Researcher: How does a nanobody grip a site where exposed hydrophobic side chains lie among charges of both signs and bare backbone groups? The target is the BetR N-terminal domain-containing protein, a transcription regulator from Nocardioidaceae.

Target sequence: MLVGMNTFHAAAEAVAGEVRAEMARQRKTQAELATILGTTTATAGRRLDGSVPFDVVELCMVAGWLGTSPDRFTATLPTVAAS

Starting nanobody: EVQLAESGGGLVEPGGSLRLSCAASGRTSSITLMGWGRQAPGKQRELVATIARNGYTWYVDSVKGRFTISRDNAKNTVYLQMNSLKPEDTAVYYCNARILLEDDGTSSSWGQGTQVTVSS

Modelled complex:
């Protein structure tokens, strides 16, 4: 059953890529991300490299922190896959 | 396991205020974020507000400037102060906690919900 796993990994990596790109533009750090998510720097790192996906609540926090909409990070995936 | 108990809902006139409370118990050390969702009749549940341990917050656009989330970390309790209430705020409000799992994934814990009705 590789198709479902590939889809989730691609989704997680795409979201992580968008978050990393915006953090880089604003010069935000992994440690700051850990703080706003209430997690460790290691856990934040796994979010950023896409190995463990952001959940929707985490993405809302990230979007608010970066001054954008959570839909920006998630819309690229559901739009590509579904519509 | 985390249990969530909401209180503070009720009936209020348009323009009025309510304050919701949610107390978390159980394995509260695993909670990363707490917040509120709401579900109006015939609609999907939507996230309303979220707060981190350090006090950083997020709000859905429709409530910005009217609702304020806060937390008391010592009591593992979050509050939602709802001002300038409108009929479209009528919904069941659910407390939410994000639980960090051993594999660094998260899961959701939701309360039973408290009814908020804004009506003249």
């Amino acid at each position: 059953m590789l198709v479902g796993m590939n889809t989730f990994h691609a989704a997680a990596e795409a979201v992580a890529g968008e978050v990393r790109a915006e953090m880089a533009r604003q010069r935000k750090t992994q440690a700051e991300l850990a703080t706003i998510l209430g997690t460790t720097t290691a856990t934040a790192g796994r979010r950023l490299d896409g190995s463990v996906p952001f959940d929707v609540v985490e993405l809302c926090m990230v979007a608010g922190w970066l001054g954008t909409s959570p839909d920006r990070f998630t819309a690229t995936l559901p739009t590509v896959a579904a519509s | 396991e985390v249990q969530l108990a909401e209180s503070g809902g009720g009936l209020v006139e348009p323009g009025g205020s309510l304050r919701l409370s949610c107390a978390a118990s159980g394995r509260t050390s695993s909670i990363t974020l707490m917040g509120w969702g709401r579900q109006a009749p015939g609609k999907q549940r939507e996230l309303v507000a979220t707060i981190a341990r350090n006090g950083y917050t997020w709000y859905v656009d429709s409530v910005k400037g009217r609702f304020t989330i806060s937390r008391d970390n010592a009591k593992n309790t979050v509050y939602l102060q709802m001002n300038s209430l409108k009929p479209e705020d009528t919904a069941v409000y659910y407390c939410n906690a994000r639980i960090l799992l051993e594999d660094d994934g998260t899961s959701s814990s939701w309360g039973q919900g408290t009814q908020v009705t804004v009506s003249s």

Modeller: It has to cover the greasy surface without stranding polar groups. All structures and binding changes here are computed, and no measurement confirms them. Numbering is sequential along each chain, with no antibody scheme.

At the start, binder L33, L47, T50, Y56 and W58 cover a hydrophobic patch that includes target I36, L37, V57 and M61. In CDR3, binder R98 pairs with target D55, and binder D104 with target R46.

Researcher: What happens with T32L in CDR1 and I51W in CDR2?

Modeller: The pair is predicted to be severely damaging. Binder T32 rests on the target's G38–T39 loop, while I51 has no steady target contact. The mutant has no reliable pose, and either enlargement could be responsible.

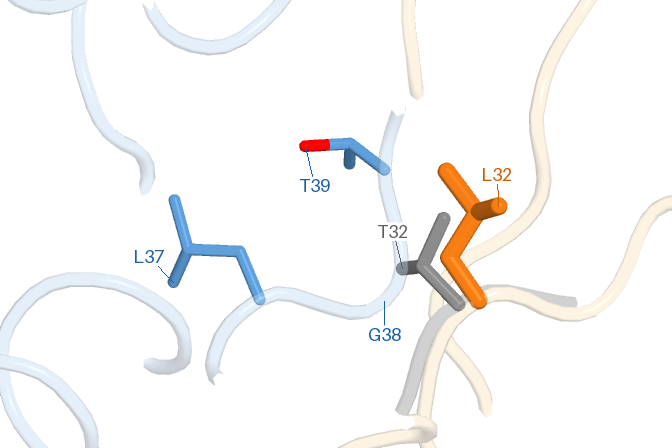
T32L is overlaid on the earlier pose near target L37, G38 and T39, with the old side chain gray, the new one orange and target residues blue. Throughout, dashed lines are the polar contacts of just the one model drawn; some don't hold up in repeat predictions, and the text doesn't count them.

Researcher: And A52S in CDR2?

Modeller: It is predicted to strengthen binding and becomes the baseline. Alanine grazes target T35, I36 and M61, and serine also brushes L37 and G38. A small hydroxyl may suit this polar edge of the patch, though no new hydrogen bond appears.

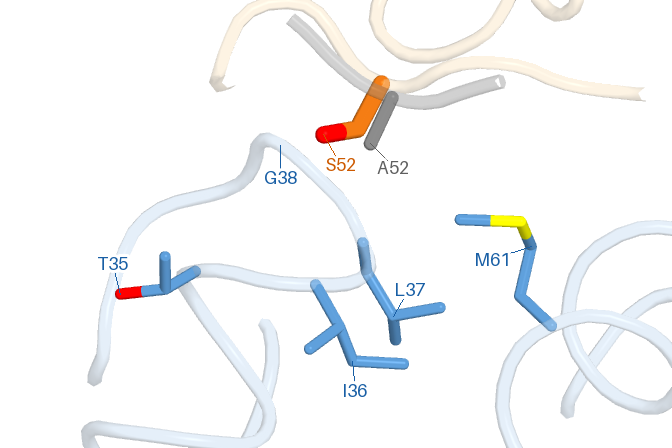
A52S is shown with target T35, I36, L37, G38 and M61.

Researcher: What about S52F and Y56V, with R98S in CDR3?

Modeller: Predicted binding weakens sharply, and no credible complex emerges. Phenylalanine may crowd the space serine occupies, valine shortens a side chain lying on target I36 and M61, and R98S removes the charge that pairs with target D55. Their effects cannot be separated.

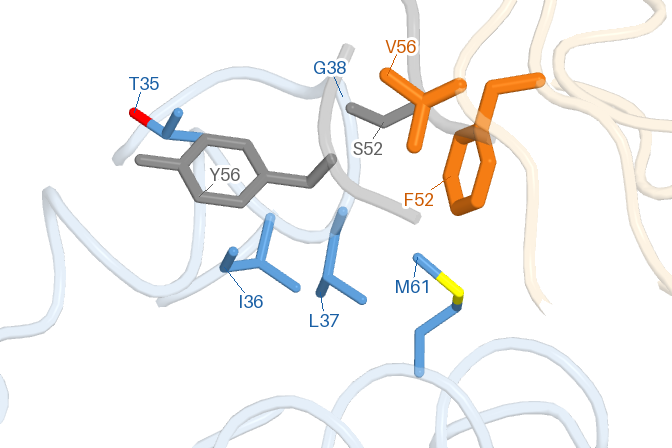
S52F and Y56V are shown near target T35, I36, G38 and M61.

Researcher: How does T32I fare alone?

Modeller: It is predicted to be very damaging. Isoleucine lies against target G38 and T39, as threonine does. Binder N54 gains a hydrogen bond to the target's T35 backbone, while binder L33 loses touch with target E58. These small shifts do not explain so large a loss.

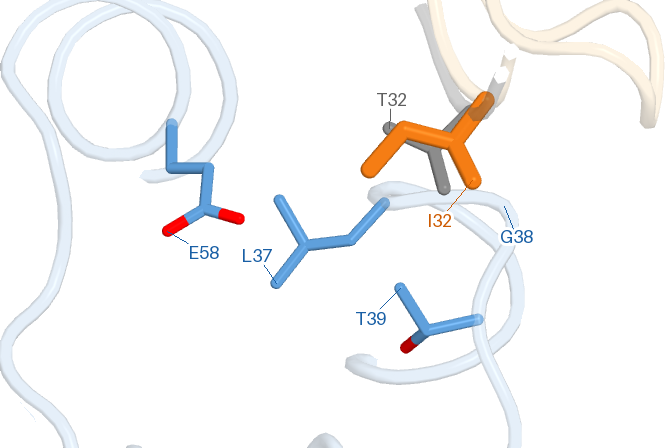
T32I is shown with target L37, G38, T39 and E58.

Researcher: And T32P?

Modeller: Proline is predicted to weaken binding too, though less severely. It keeps the same two loop contacts, and the N54 hydrogen bond appears again. Both replacements remove threonine's hydroxyl, which might matter beside an exposed loop, but the contacts offer no clear cause.

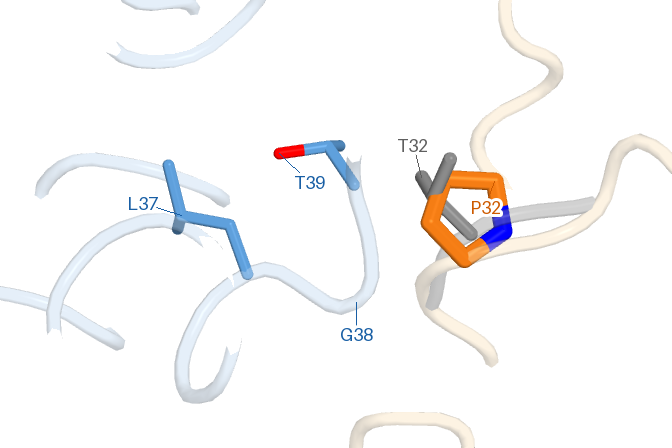
T32P is shown beside target L37, G38 and T39.

Researcher: What does T50R do in CDR2?

Modeller: A large loss of binding is predicted. Binder T50 sits on target V57 and M61, and with arginine there is no trustworthy pose. A long, charged side chain is probably hard to bury against that hydrophobic pair.

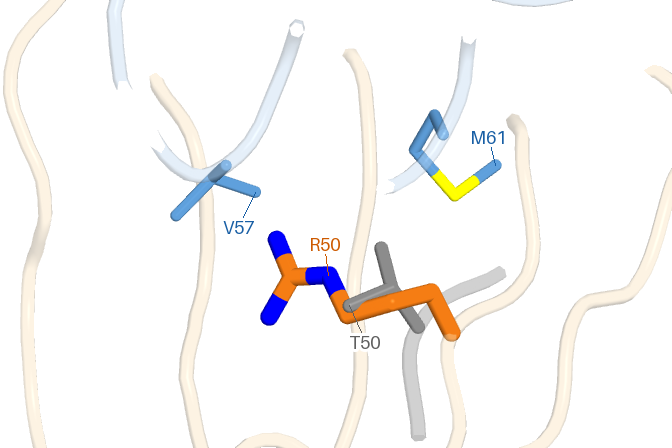
T50R is shown with target V57 and M61.

Researcher: Suppose T32P and Y56V are combined with G105S in CDR3?

Modeller: That design is predicted to be advantageous, and all three mutations enter the baseline. Binder P32 still meets target G38 and T39, V56 retains tyrosine's contacts with I36 and M61, and S105, like glycine, only skims R47 and V52. Binder L100 newly reaches target T43. No single mutation can take the credit, but one that is unfavorable alone, T32P, can evidently belong to a favorable combination.

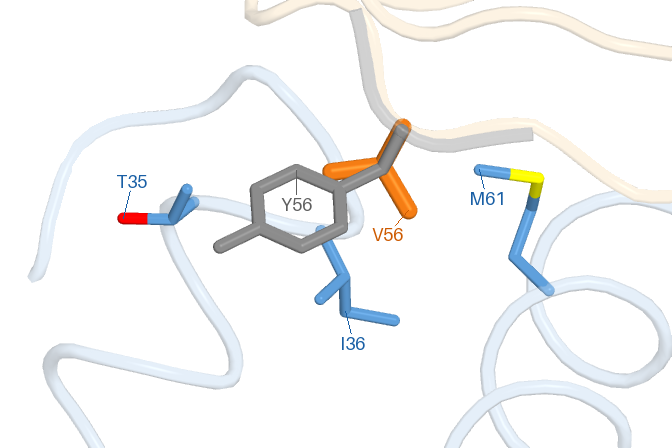
Y56V is shown with target T35, I36 and M61.

Researcher: What about L33V in CDR1?

Modeller: It is predicted to weaken binding greatly. Leucine spans target L37, E58 and M61, whereas valine reaches only M61. Binder T50 also loses target V57, and binder V56 loses M61, although framework L47 picks up C60. Leucine's extra length seems to support packing across the patch.

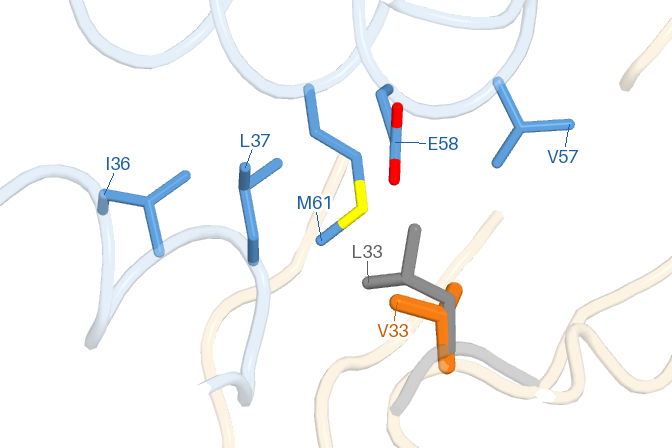
L33V is shown among target I36, L37, V57, E58 and M61.

Researcher: And N96S with D103V, both in CDR3?

Modeller: Together they are predicted to be highly damaging, leaving no dependable pose. Binder N96 only grazes target V57, and D103 only grazes V52, so direct contacts explain little. One or both may help shape the loop.

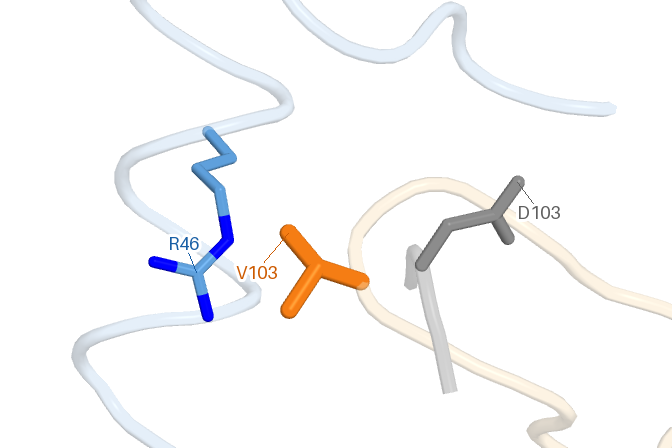
D103V is overlaid on the earlier pose near target R46.

Researcher: How about S52K, V56Y and D104R?

Modeller: Predicted binding falls steeply, and the placement becomes uncertain. Binder D104 hydrogen-bonds to target T43, forms a salt bridge with R46 and has a backbone hydrogen bond to R47. Arginine would bring positive charge toward two target arginines. Lysine at 52 could also crowd the patch beside the restored tyrosine, so the blame is unresolved.

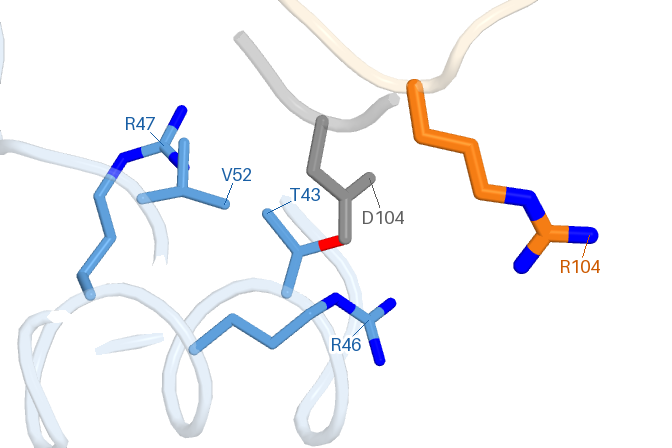
D104R is overlaid on the earlier pose near target T43, R46, R47 and V52.

Researcher: What follows from T50I, R53Q and D104Y?

Modeller: The combination is predicted to weaken binding. Isoleucine keeps the contacts with target V57 and M61, and glutamine keeps arginine's hydrogen bond to the G38 backbone. Tyrosine lies against target T43 and R46 but gives up the hydrogen bond and salt bridge to them. Binder P32 also loses target T39, and binder W58 loses M61. Any of these losses may contribute.

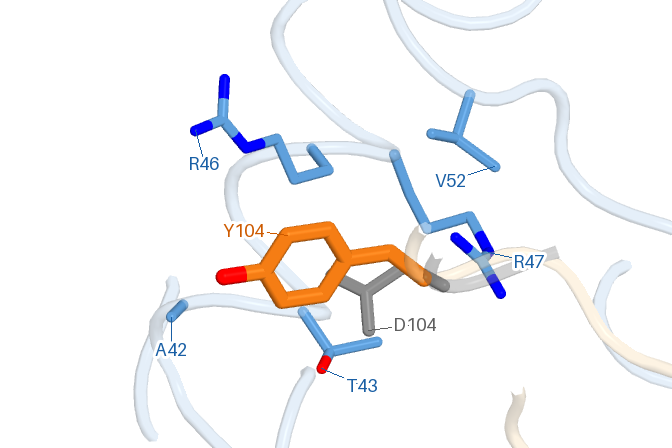
D104Y is shown with target T43, R46, R47 and V52.

Researcher: And V56Y with D104Q?

Modeller: This pair is predicted to be tolerated, with essentially no change, so the baseline stays. Tyrosine touches target T35 and I36 in place of I36 and M61. Glutamine retains T43 packing and the backbone bond to R47, but loses the T43 hydrogen bond and R46 salt bridge. Binder L100 also leaves target T43. That salt bridge therefore looks dispensable here, though tyrosine may be compensating.

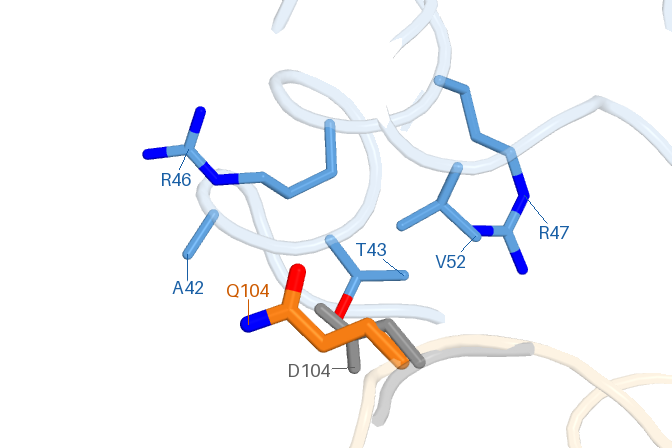
D104Q is shown with target T43, R46, R47 and V52.

Researcher: What about S30N in CDR1 with T106I in CDR3?

Modeller: They are predicted to strengthen binding, and both join the baseline. Neither residue at binder position 30 has a steady target contact. At 106, a hydrogen bond to target D55 gives way to packing against it. Binder L33 gains target V57, and binder R98 and S108 both hydrogen-bond to the backbone of the target's terminal S83. A slight reseating may outweigh the lost bond, but neither mutation is isolated.

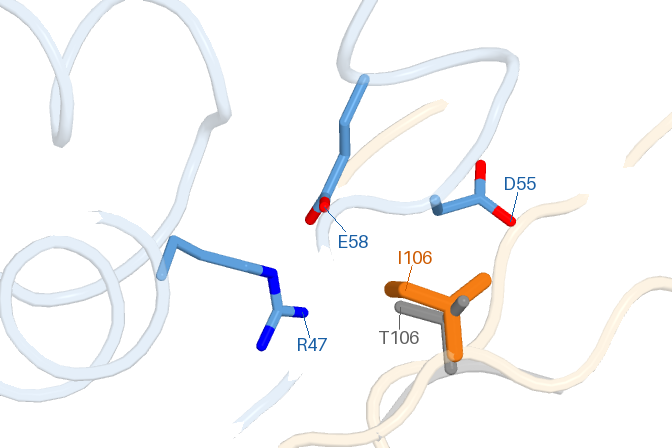
T106I is shown with target R47, D55 and E58.

Researcher: And R98W alone?

Modeller: It is predicted to be severely damaging, with no convincing pose. Arginine pairs with target D55, lies along V57 and hydrogen-bonds to the S83 backbone. Tryptophan offers hydrophobic surface, but probably cannot replace that combination of charge and flexible reach.

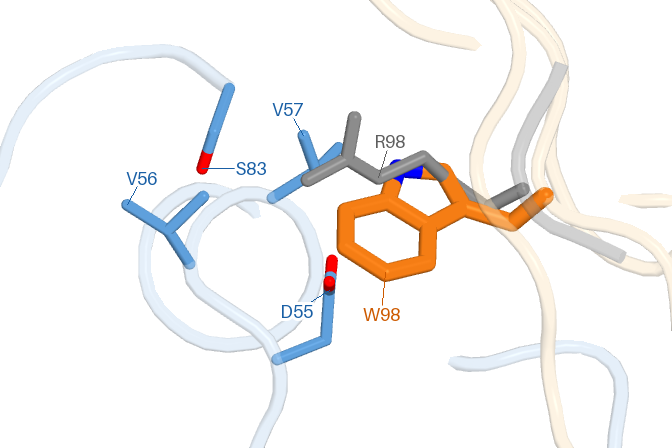
R98W is overlaid on the earlier pose near target D55, V56, V57 and S83.

Researcher: What if R53S accompanies D104Y?

Modeller: Binding is predicted to weaken drastically. The nanobody adopts a different pose, with binder 53 losing its hydrogen bond to the target's G38 backbone and merely brushing V57. Tyrosine leaves target T43, R46 and R47 for a hydrophobic surface including F8, V15, F54 and L77. Since the earlier design containing D104Y stays at the original site, losing the G38 anchor may contribute, although the backgrounds differ.

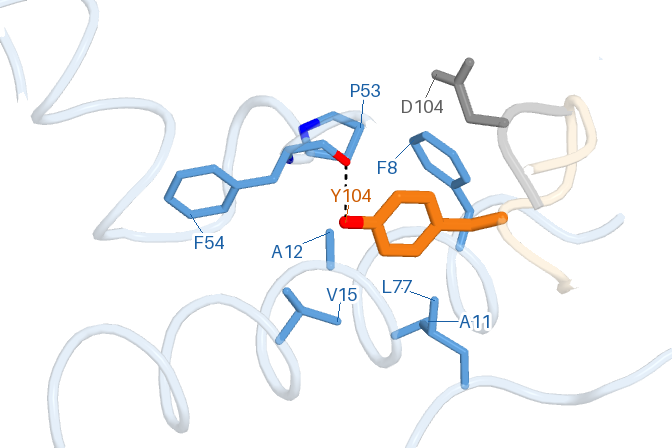
D104Y is shown in superimposed binders near target F8, V15, P53, F54 and L77.

Researcher: How do R98K, I106E and S108R fare in CDR3?

Modeller: The prediction is heavy damage. Lysine pairs with target D55 and E58 but approaches the positive R47. Glutamate pairs with R47 but approaches the negative E58. Arginine at 108 takes up D55 and V57, while both 98 and 108 lose their bonds to S83. Binder L33 also loses target V57 and E58. Repulsion and lost packing plausibly outweigh the added salt bridges.

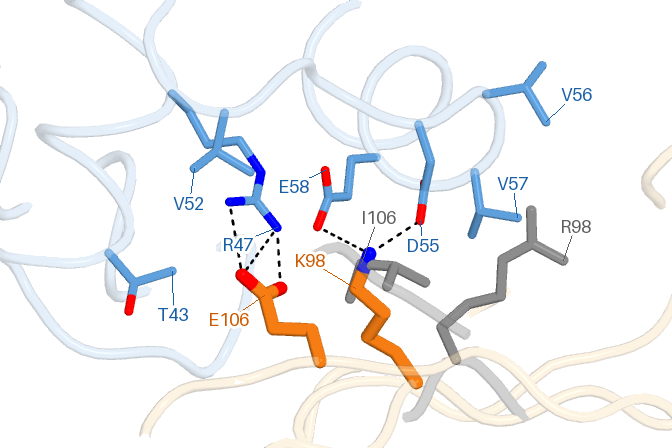
R98K and I106E are shown near target R47, D55, V57 and E58.

Researcher: And R53H with L100Y?

Modeller: These are predicted to weaken binding substantially. Histidine stays against target G38 but loses the backbone hydrogen bond. Tyrosine extends beyond leucine's T43 contact, hydrogen-bonding to target E58 and the L37 backbone. Meanwhile binder L33 loses target E58, S108 loses its S83 bond, and framework W110 loses A82. The ring may gain its contacts at its neighbors' expense, though histidine could equally be responsible.

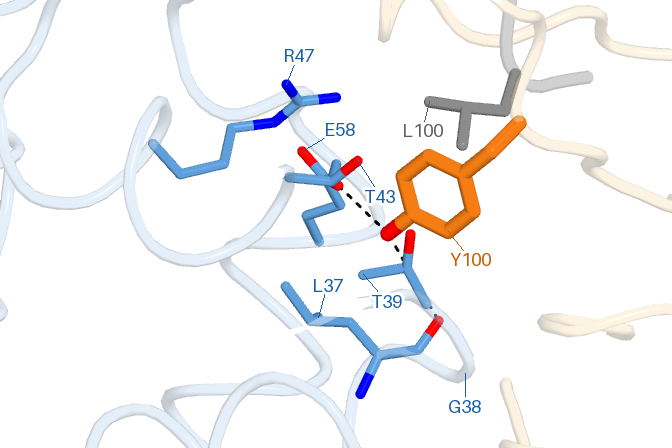
L100Y is shown with target L37, T39, T43 and E58.

Researcher: What about T50D, S52P and V56Y?

Modeller: A major drop in binding is predicted, with no reliable complex. Aspartate would put charge against target V57 and M61, and proline could distort CDR2 where serine skims the target. Tyrosine at 56 appears in well-formed complexes, making the other two likelier causes.

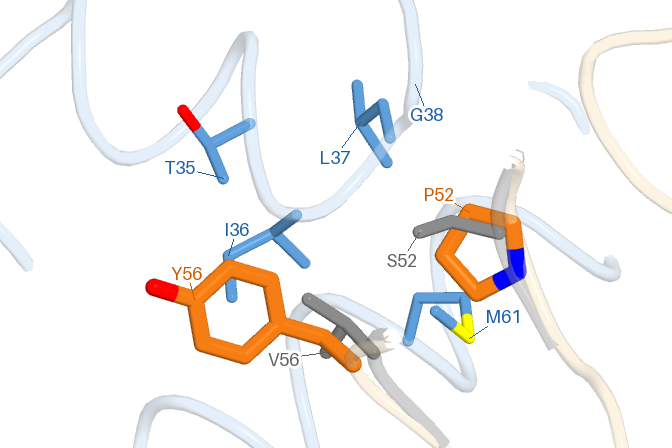
V56Y and S52P are overlaid on the earlier pose near target T35, I36, G38 and M61.

Researcher: Which design comes out best overall?

Modeller: The one carrying S30N, T32P, A52S, Y56V, G105S and T106I. It has a confidently modelled interface and is predicted to bind far more strongly than the start.

Its sequence is: EVQLAESGGGLVEPGGSLRLSCAASGRTSNIPLMGWGRQAPGKQRELVATISRNGVTWYVDSVKGRFTISRDNAKNTVYLQMNSLKPEDTAVYYCNARILLEDDSISSSWGQGTQVTVSS

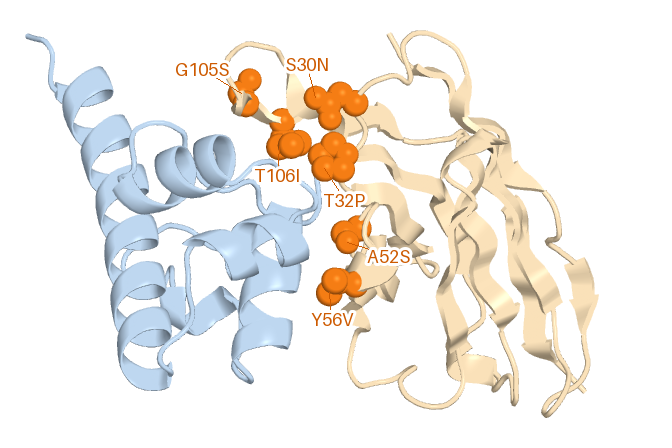
The whole complex is shown with the target pale blue, the binder pale orange and side chains that differ from the start as orange spheres.

Researcher: So what does this target want from a binder?

Modeller: The predictions favor close, uncharged packing over target I36, L37, V57 and M61. On the binder, that means leucine's reach at 33, a compact neutral residue at 50, serine at 52, and valine or tyrosine at 56, flanked by L47 and W58.

Around that patch, they favor a hydrogen-bond donor at binder 53 for the target's G38 backbone, and arginine at 98 for D55, V57 and S83. Aspartate at 104 complements target T43 and R46, though glutamine is tolerated alongside Y56. P32, S105, N30 and I106 are supported only in their combinations.

They disfavor shortening L33, putting isoleucine at 32, placing charge at 50 and replacing R98 with an aromatic ring. Less certainly, they argue against bulk at 52 and against new charges near target R47 and E58, where a salt bridge to one can bring repulsion from the other.